Our target was a tail protein from an unclassified Caudoviricetes virus, possibly just one domain of it.

Target sequence: METKVKFVEMMSRLLDTDNIYYEMIPEDNKIFPAFAYIFDDQQSTNEIKGSPQNQLILVSFDIATKSVDDLDAIQCKLLSLSGKRNRWFQLVQVVSQADGGTNIETQGDIVTALASITLYS

Starting antibody Fv: VH: QVQLQESGPGLVKPSETLSLTCTVSGGSDGYAFYSWVRQPPGKGLEWIGYIDDSGLAVYNPSLKSRLTISVDMSKSQFSLTLSSATAADTAVYYCARGGLLDGVWVLDYWGQGTLVTVSS VL: DIVMTQSPLSLPVTPGEPASISCRSSQSLLDDDDDNLLAWYLQKPGQSPQLLIYLASKRDSGVPDRFSGSGSGTDFTLKISRVEAEDVGVYYCMQKLEPPLTFGQGTRLEIK

Predicted starting complex, target first:
Amino acid sequence: METKVKFVEMMSRLLDTDNIYYEMIPEDNKIFPAFAYIFDDQQSTNEIKGSPQNQLILVSFDIATKSVDDLDAIQCKLLSLSGKRNRWFQLVQVVSQADGGTNIETQGDIVTALASITLYS
Amino acid sequence: QVQLQESGPGLVKPSETLSLTCTVSGGSDGYAFYSWVRQPPGKGLEWIGYIDDSGLAVYNPSLKSRLTISVDMSKSQFSLTLSSATAADTAVYYCARGGLLDGVWVLDYWGQGTLVTVSS
Amino acid sequence: DIVMTQSPLSLPVTPGEPASISCRSSQSLLDDDDDNLLAWYLQKPGQSPQLLIYLASKRDSGVPDRFSGSGSGTDFTLKISRVEAEDVGVYYCMQKLEPPLTFGQGTRLEIK
Repeated sequence: METKVKFVEMMSRLLDTDNIYYEMIPEDNKIFPAFAYIFDDQQSTNEIKGSPQNQLILVSFDIATKSVDDLDAIQCKLLSLSGKRNRWFQLVQVVSQADGGTNIETQGDIVTALASITLYS
Repeated sequence: QVQLQESGPGLVKPSETLSLTCTVSGGSDGYAFYSWVRQPPGKGLEWIGYIDDSGLAVYNPSLKSRLTISVDMSKSQFSLTLSSATAADTAVYYCARGGLLDGVWVLDYWGQGTLVTVSS
Repeated sequence: DIVMTQSPLSLPVTPGEPASISCRSSQSLLDDDDDNLLAWYLQKPGQSPQLLIYLASKRDSGVPDRFSGSGSGTDFTLKISRVEAEDVGVYYCMQKLEPPLTFGQGTRLEIK
């Protein structure tokens, strides 16, 4: 099974939601939490003689919630992925998490963050 | 709710390219990918391949050399082309959506199917 | 390729009685989360396939509870506790552990 599809399944299970979008969360989205991901293409290198190419995939993972407490809970779940290995991923690393801004009262209380996730497959 | 509709020529001559389009309407938000499955008359189901919103495609190896699946998100359409058609490609062709259910994908919505006959 | 083998291929059933369909895979369908990546579909006459069971045992929304799935690893069963006339059609198991996605040959359920 393609590694990218398995990433989305893993995130859906971890976060207990199907509200995950490619590239950006729709502007008319009303359901929270909501997430978006994008896979950055990475150049593969053959650093091991006689082995298949190693693949490094960088994922930008956007988070939108209605509260800081929910954001904190989500960020803890994401950190629990660091060091994960299975048949689909040789290693998963959560590289960084940074808070975004909040929309103030005229637009609702949306709390955002960005996570950088590295997949070795 | 999500509806899928296959369209394309019902008759294709041998050695020509079979081309189909699936139009998706009434969709909900969220992750999805789109699959083609075919069924020769009186026979079972054969998976052709799938493509997601990013344009990532995975093909059945038995068809890969002749097969292209593409997506046009601006039109909510995805397409199948199968070159060098033979009589063995005669089948009902379905498009189906792969959506998430309990954190795993499933083919949960199917089009009604369109028969493509490869004949002189 | 993972080969999916169904039995029986033809299943005549008296209305109101139970039915059972077997599906075996050439290799285990367990993933790393111990989920069995197997689905069951029903194709009623003249219709496209519809999802019945996913993850070997979970019913899709709107599927009557007379349908149940069980099994693990390589051996799976779909049961219908009381067959109704609307259950007529061809039942397929499908594995989604790895591409190419593969279906069983189908089991034709008919009312006798």

Every structure and binding effect here came from computation, not from measurement.

## Candidate 1

We began with HC Val58Ser and LC Pro99Thr, which made the binder stickier in the prediction. (HC and LC mark the binder's heavy and light chains, each numbered sequentially; unmarked residues are the target's.) Neither position had kept a steady contact. Now HC Ser58 lay against Met1, and LC Thr99 hydrogen-bonded through its backbone to Glu2. Engaging the target's N-terminus probably helped, and this became the baseline.

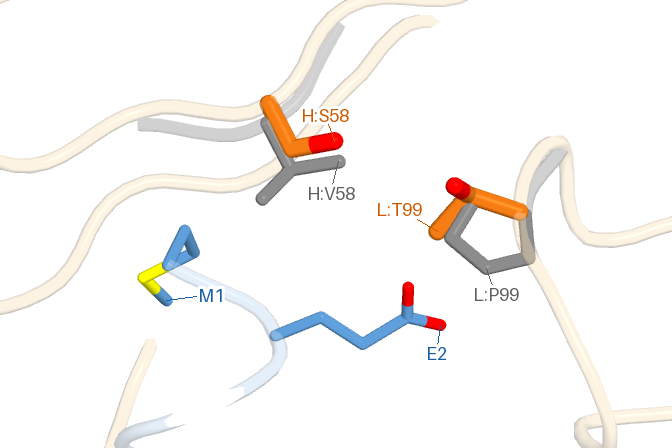
LC Pro99Thr and HC Val58Ser beside Met1 and Glu2, with old side chains gray, new ones orange and target residues blue. The close-ups each come from a single predicted structure, whose polar contacts are dashed; the description keeps to bonds found in a majority of the models.

## Candidate 2

With HC Ser54Glu, HC Ser58Gly and HC Leu100Arg, the binder was predicted to perform worse than the baseline. In CDR-H3, the arginine gained a salt bridge to Asp16 and a hydrogen bond to Ser12, but gave up leucine's contact with Glu9. In CDR-H2, the glutamate lost serine's hydrogen bond to Lys4, and the glycine let go of Met1. Those losses may have outweighed the gains.

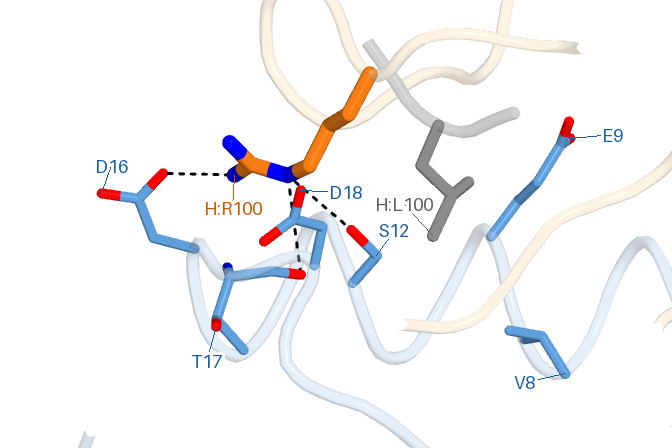
HC Leu100Arg near Glu9, Ser12, Asp16 and Asp18.

## Candidate 3

For LC Asp33Phe with LC Lys96Thr, computed binding increased. The CDR-L1 aspartate had only grazed Arg13 and Lys84, whereas phenylalanine rested on Met10 and Arg13, whose long side chains offer a ring plenty of nonpolar surface. The threonine traded lysine's salt bridge with Glu9 for a backbone hydrogen bond to Lys6. We kept both.

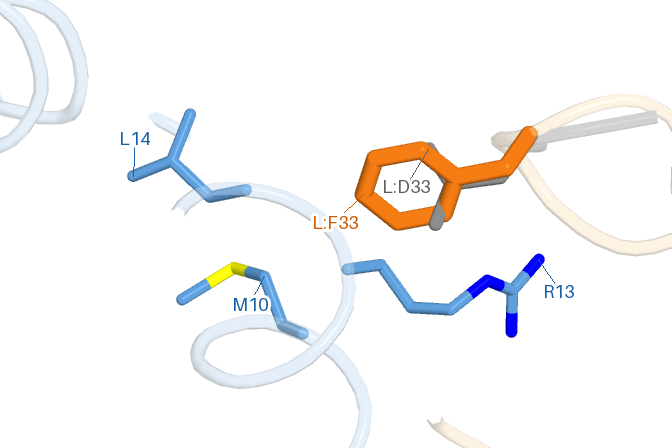
LC Asp33Phe by Met10, Arg13 and Leu14, with the old binder laid onto the new pose.

## Candidate 4

HC Tyr31Asp, HC Leu101Gly, HC Asp102Glu and LC Asp32Glu left the modelled binder far less sticky. It docked differently, with LC Glu32 against Leu14 and Leu81. HC Tyr31's packing on Tyr37 vanished, as did HC Asp102's backbone hydrogen bond to Asp18. Losing the aromatic ring was a plausible cause, though not an isolated one.

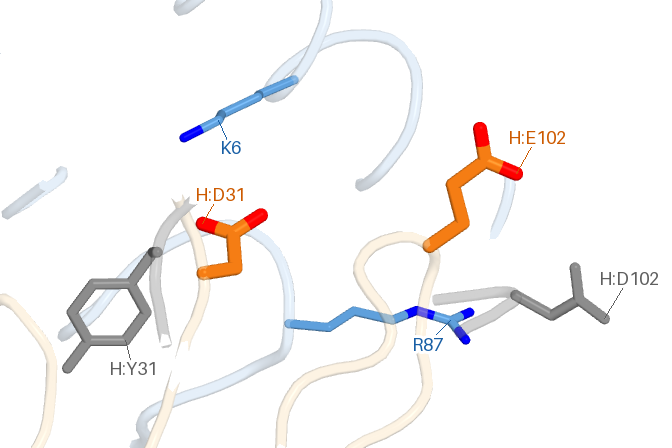
HC Tyr31Asp and HC Asp102Glu with Lys6 and Arg87, the old binder laid onto the new pose.

## Candidate 5

The variant carrying HC Leu56Ile, HC Val104Ile and LC Phe33Trp fell short of the baseline in the prediction. HC Ile56 held Met1 but lost Lys4, while HC position 104 stayed marginal. Tryptophan kept Arg13 but exchanged Met10 for Leu14, so perhaps the larger ring fitted this helix less well.

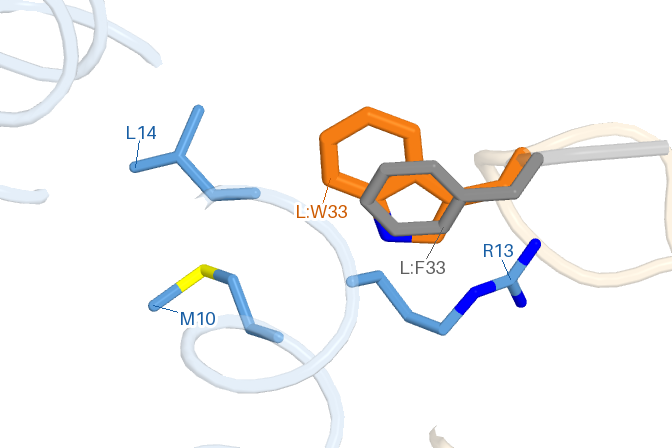
LC Phe33Trp against Met10, Arg13 and Leu14.

## Candidate 6

Next came HC Phe33Leu, HC Trp105Val and LC Lys58Asn, and predicted binding rose. The leucine kept Val5 but released Met1. The valine shed tryptophan's contacts with Val5 and Val8, yet preserved the backbone hydrogen bond to Glu9. LC position 58 had no steady partner either way. Smaller side chains may have let neighbors settle in, since HC Tyr31 now reached Val8 and HC Tyr50 reached Val5. This became the baseline.

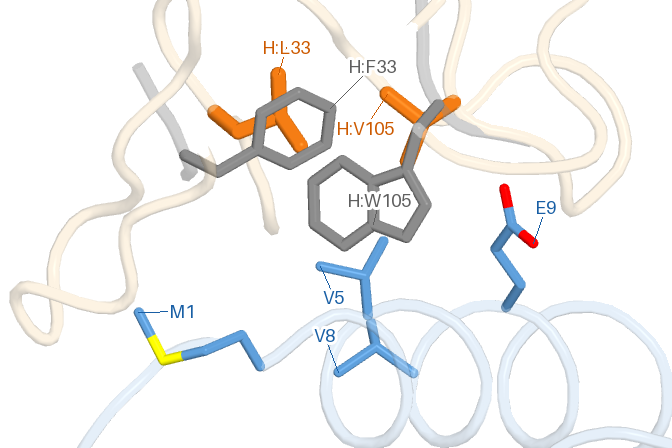
HC Trp105Val and HC Phe33Leu around Met1, Val5, Val8 and Glu9.

## Candidate 7

HC Leu33Phe, HC Val105Phe, LC Phe33Glu and LC Thr99Pro made the binder less sticky in the model. The two new rings reached more of Met1, Val5 and Val8, but HC Tyr50 lost Val5. The glutamate formed a salt bridge with Lys84 while abandoning Met10, and the proline leaned on Glu2. Added contacts, then, were no guarantee of a better prediction.

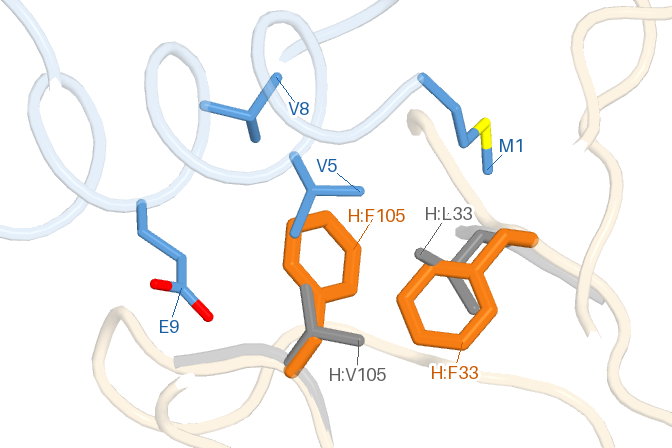
HC Val105Phe and HC Leu33Phe with Met1, Val5, Val8 and Glu9.

## Candidate 8

With HC Leu33Ser, HC Ser58Lys and LC Leu55Pro, predicted performance dropped far below the baseline. No reliable binding arrangement emerged. Of the original residues, only HC Leu33 had steadily touched the target, at Val5, which a small polar serine would cover poorly. The proline might also have distorted CDR-L2.

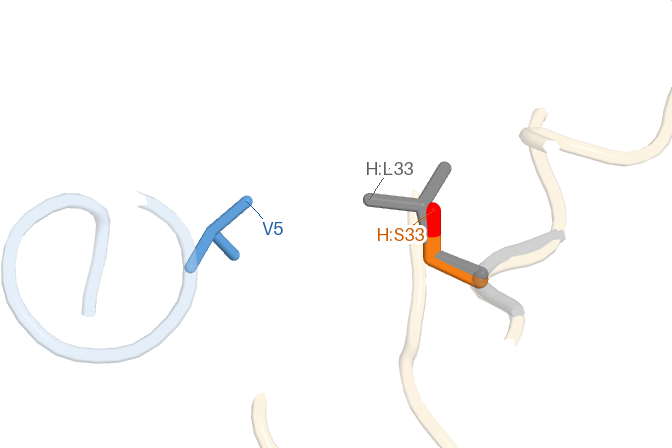
HC Leu33Ser near Val5, with the variant laid onto the earlier design's pose.

## Candidate 9

For HC Gly30Asp, HC Leu100Pro, HC Val105Ser and LC Leu97Phe, computed binding decreased sharply. The model could not place the binder with confidence. Previously, HC Leu100 had touched Glu9, Ser12 and Asp18, HC Val105 had held Glu9, and LC Leu97 had met Lys6 and Trp88. Disturbing several supports together may have been too much.

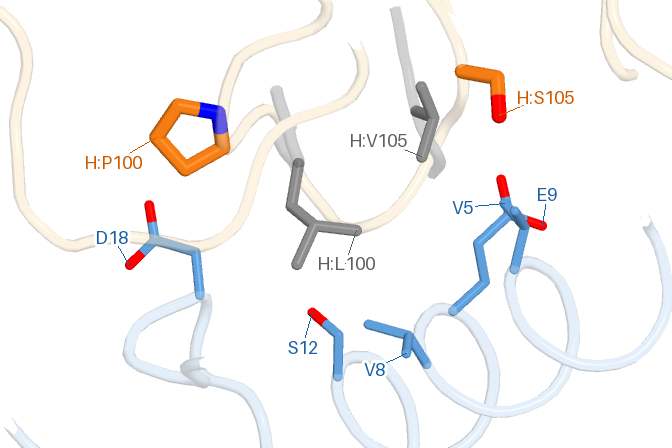
HC Leu100Pro and HC Val105Ser near Val5, Val8, Glu9, Ser12 and Asp18, with the variant laid onto the earlier design's pose.

## Candidate 10

HC Asp52Ser, HC Leu100Met and LC Leu97Asn gave a binder predicted to be much less sticky. Again the docking was uncertain. HC Asp52 had merely brushed Tyr37, so the leucines were likelier suspects: methionine is more flexible, and polar asparagine seemed a poor partner for Trp88.

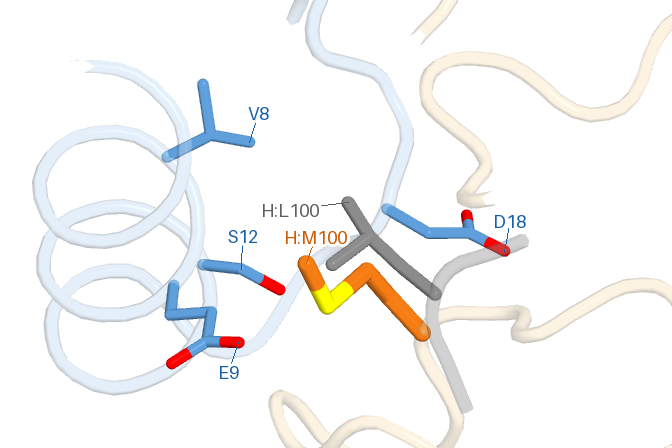
HC Leu100Met with Val8, Glu9, Ser12 and Asp18.

## Candidate 11

The combination of HC Asp29Arg, HC Leu56Val, HC Ala57Ile and LC Leu97Tyr outperformed the baseline in the prediction. Where aspartate had only skimmed Tyr21, arginine found an opposite charge in Asp28. The valine extended its contacts from Lys4 to Glu2 and Val5, while the isoleucine hardly touched Glu2. The tyrosine retained Trp88 and the backbone bond to Lys6, and added Arg87. Any of these could have contributed, and all four went forward.

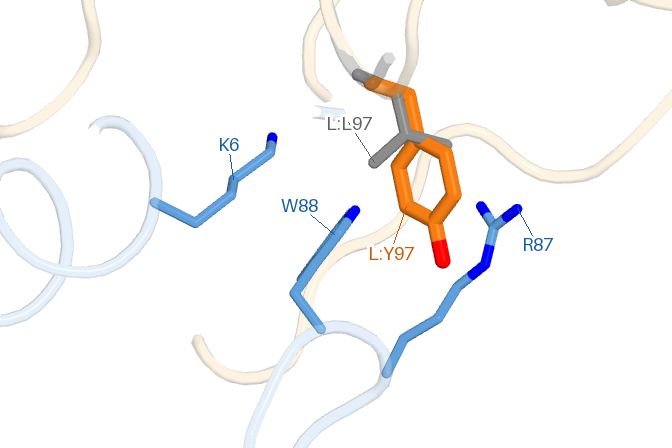
LC Leu97Tyr among Lys6, Arg87 and Trp88.

## Candidate 12

With HC Gly30Ala, HC Gly55Arg, HC Val106Thr and LC Leu37His, modelled binding went up. Alanine's methyl group turned a glancing contact with Tyr21 into real packing, and the other three made little or no contact. Nearby, HC Arg29 settled onto Tyr21 and Pro26, and HC Ser54 hydrogen-bonded to Tyr37. A better seat on the target's strands was one possible explanation. This became the baseline.

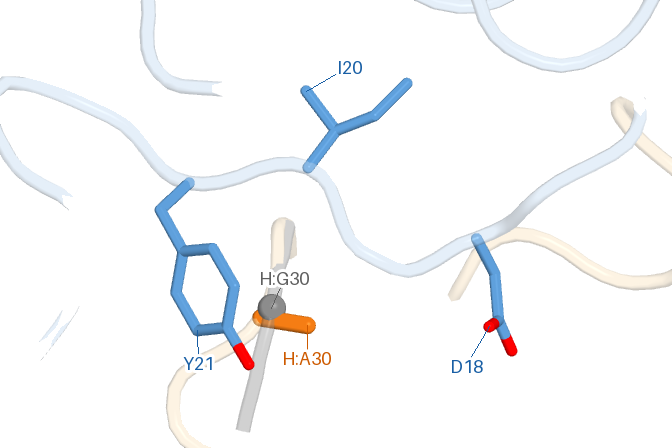
HC Gly30Ala beside Asp18, Ile20 and Tyr21.

## Candidate 13

HC Tyr31Ser, HC Tyr50Leu and HC Gly103Tyr rendered the binder far less sticky, by computation. No dependable complex was found. HC Tyr31 had packed on Val8 and Tyr37, and HC Tyr50 had covered Met1, Glu2 and Val5, hydrogen-bonding to Glu2's backbone. Both rings were gone, and the new one may have crowded the helix near Arg13.

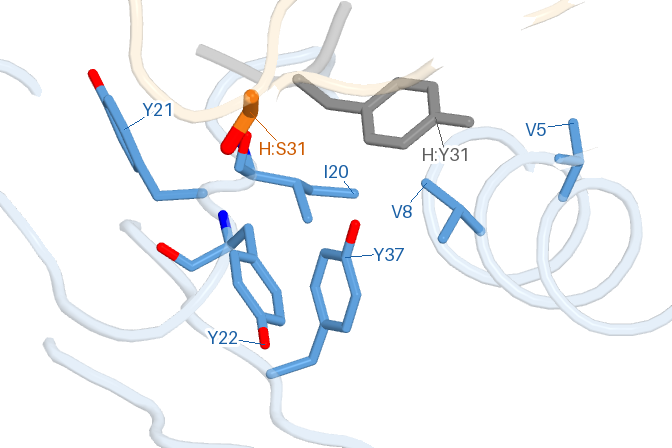
HC Tyr31Ser near Val8, Ile20 and Tyr37, with the variant laid onto the earlier design's pose.

## Candidate 14

The HC Tyr50Phe, HC Asp53Tyr, HC Ser58Ile and LC Tyr97Phe variant was predicted to trail the baseline. HC Phe50 kept only Val5, and HC Ile58 touched Met1 and Glu2 without serine's hydrogen bond. LC Phe97 lost Trp88, although HC Tyr53 gained packing on Tyr22. Removing both hydrogen bonds to Glu2 plausibly cost more than that added.

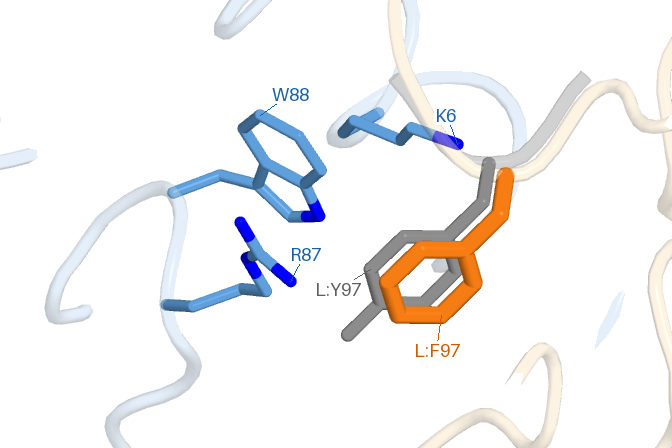
LC Tyr97Phe with Lys6, Arg87 and Trp88.

## Candidate 15

For HC Arg29Asp, HC Ala30Gly, LC Phe33Glu and LC His37Leu, expected binding fell steeply. The binder's placement became unreliable. Three swaps restored residues that earlier baselines had tolerated, but they removed the side chains serving Asp28 and Tyr21 just as glutamate replaced the ring on Met10 and Arg13. The combined loss probably mattered.

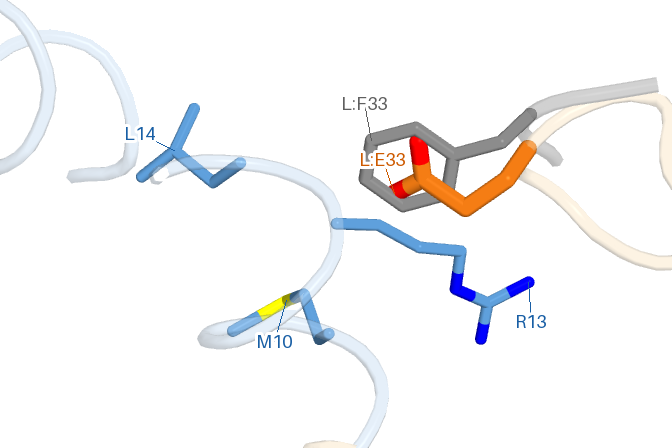
LC Phe33Glu by Met10, Arg13 and Leu14, with the variant laid onto the earlier design's pose.

## What this target wants

The best design was candidate 12, predicted to bind far better than the start, with a confidently modelled interface.

Final sequence: VH: QVQLQESGPGLVKPSETLSLTCTVSGGSRAYALYSWVRQPPGKGLEWIGYIDDSRVISYNPSLKSRLTISVDMSKSQFSLTLSSATAADTAVYYCARGGLLDGVVTLDYWGQGTLVTVSS VL: DIVMTQSPLSLPVTPGEPASISCRSSQSLLDDFDDNHLAWYLQKPGQSPQLLIYLASNRDSGVPDRFSGSGSGTDFTLKISRVEAEDVGVYYCMQTYETPLTFGQGTRLEIK

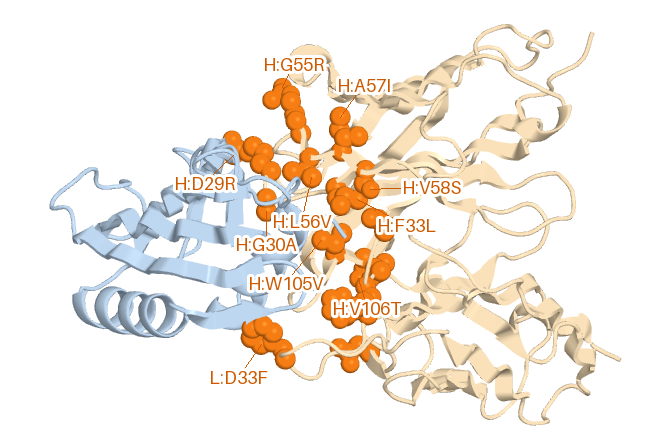
The whole final complex, target pale blue and binder pale orange, with side chains that differ from the start as orange spheres.

Because swaps always came in groups, the lessons remained inferences. Along the target's N-terminal helix, the predictions favored modest nonpolar side chains: HC Leu33 and HC Val56 on Val5, and HC Leu100 and HC Val105 on Glu9. They favored aromatic rings at HC Tyr31 for Val8 and Tyr37, LC Phe33 for Met10 and Arg13, and LC Tyr97 for Arg87 and Trp88.

Around those, the favored design offered hydroxyls from HC Tyr50 and HC Ser58 to Glu2, and from HC Ser54 to Tyr37, with little HC Ala30 against Tyr21. Opposite charges paired HC Arg29 with Asp28, LC Asp35 with Arg13, and LC Glu98 with Arg87.

The predictions disfavored combinations that stripped the HC tyrosines, replaced HC Leu100, restored bulk at HC 33 and 105, or gave up nonpolar packing for small polar or charged side chains, even when a new salt bridge came with the trade.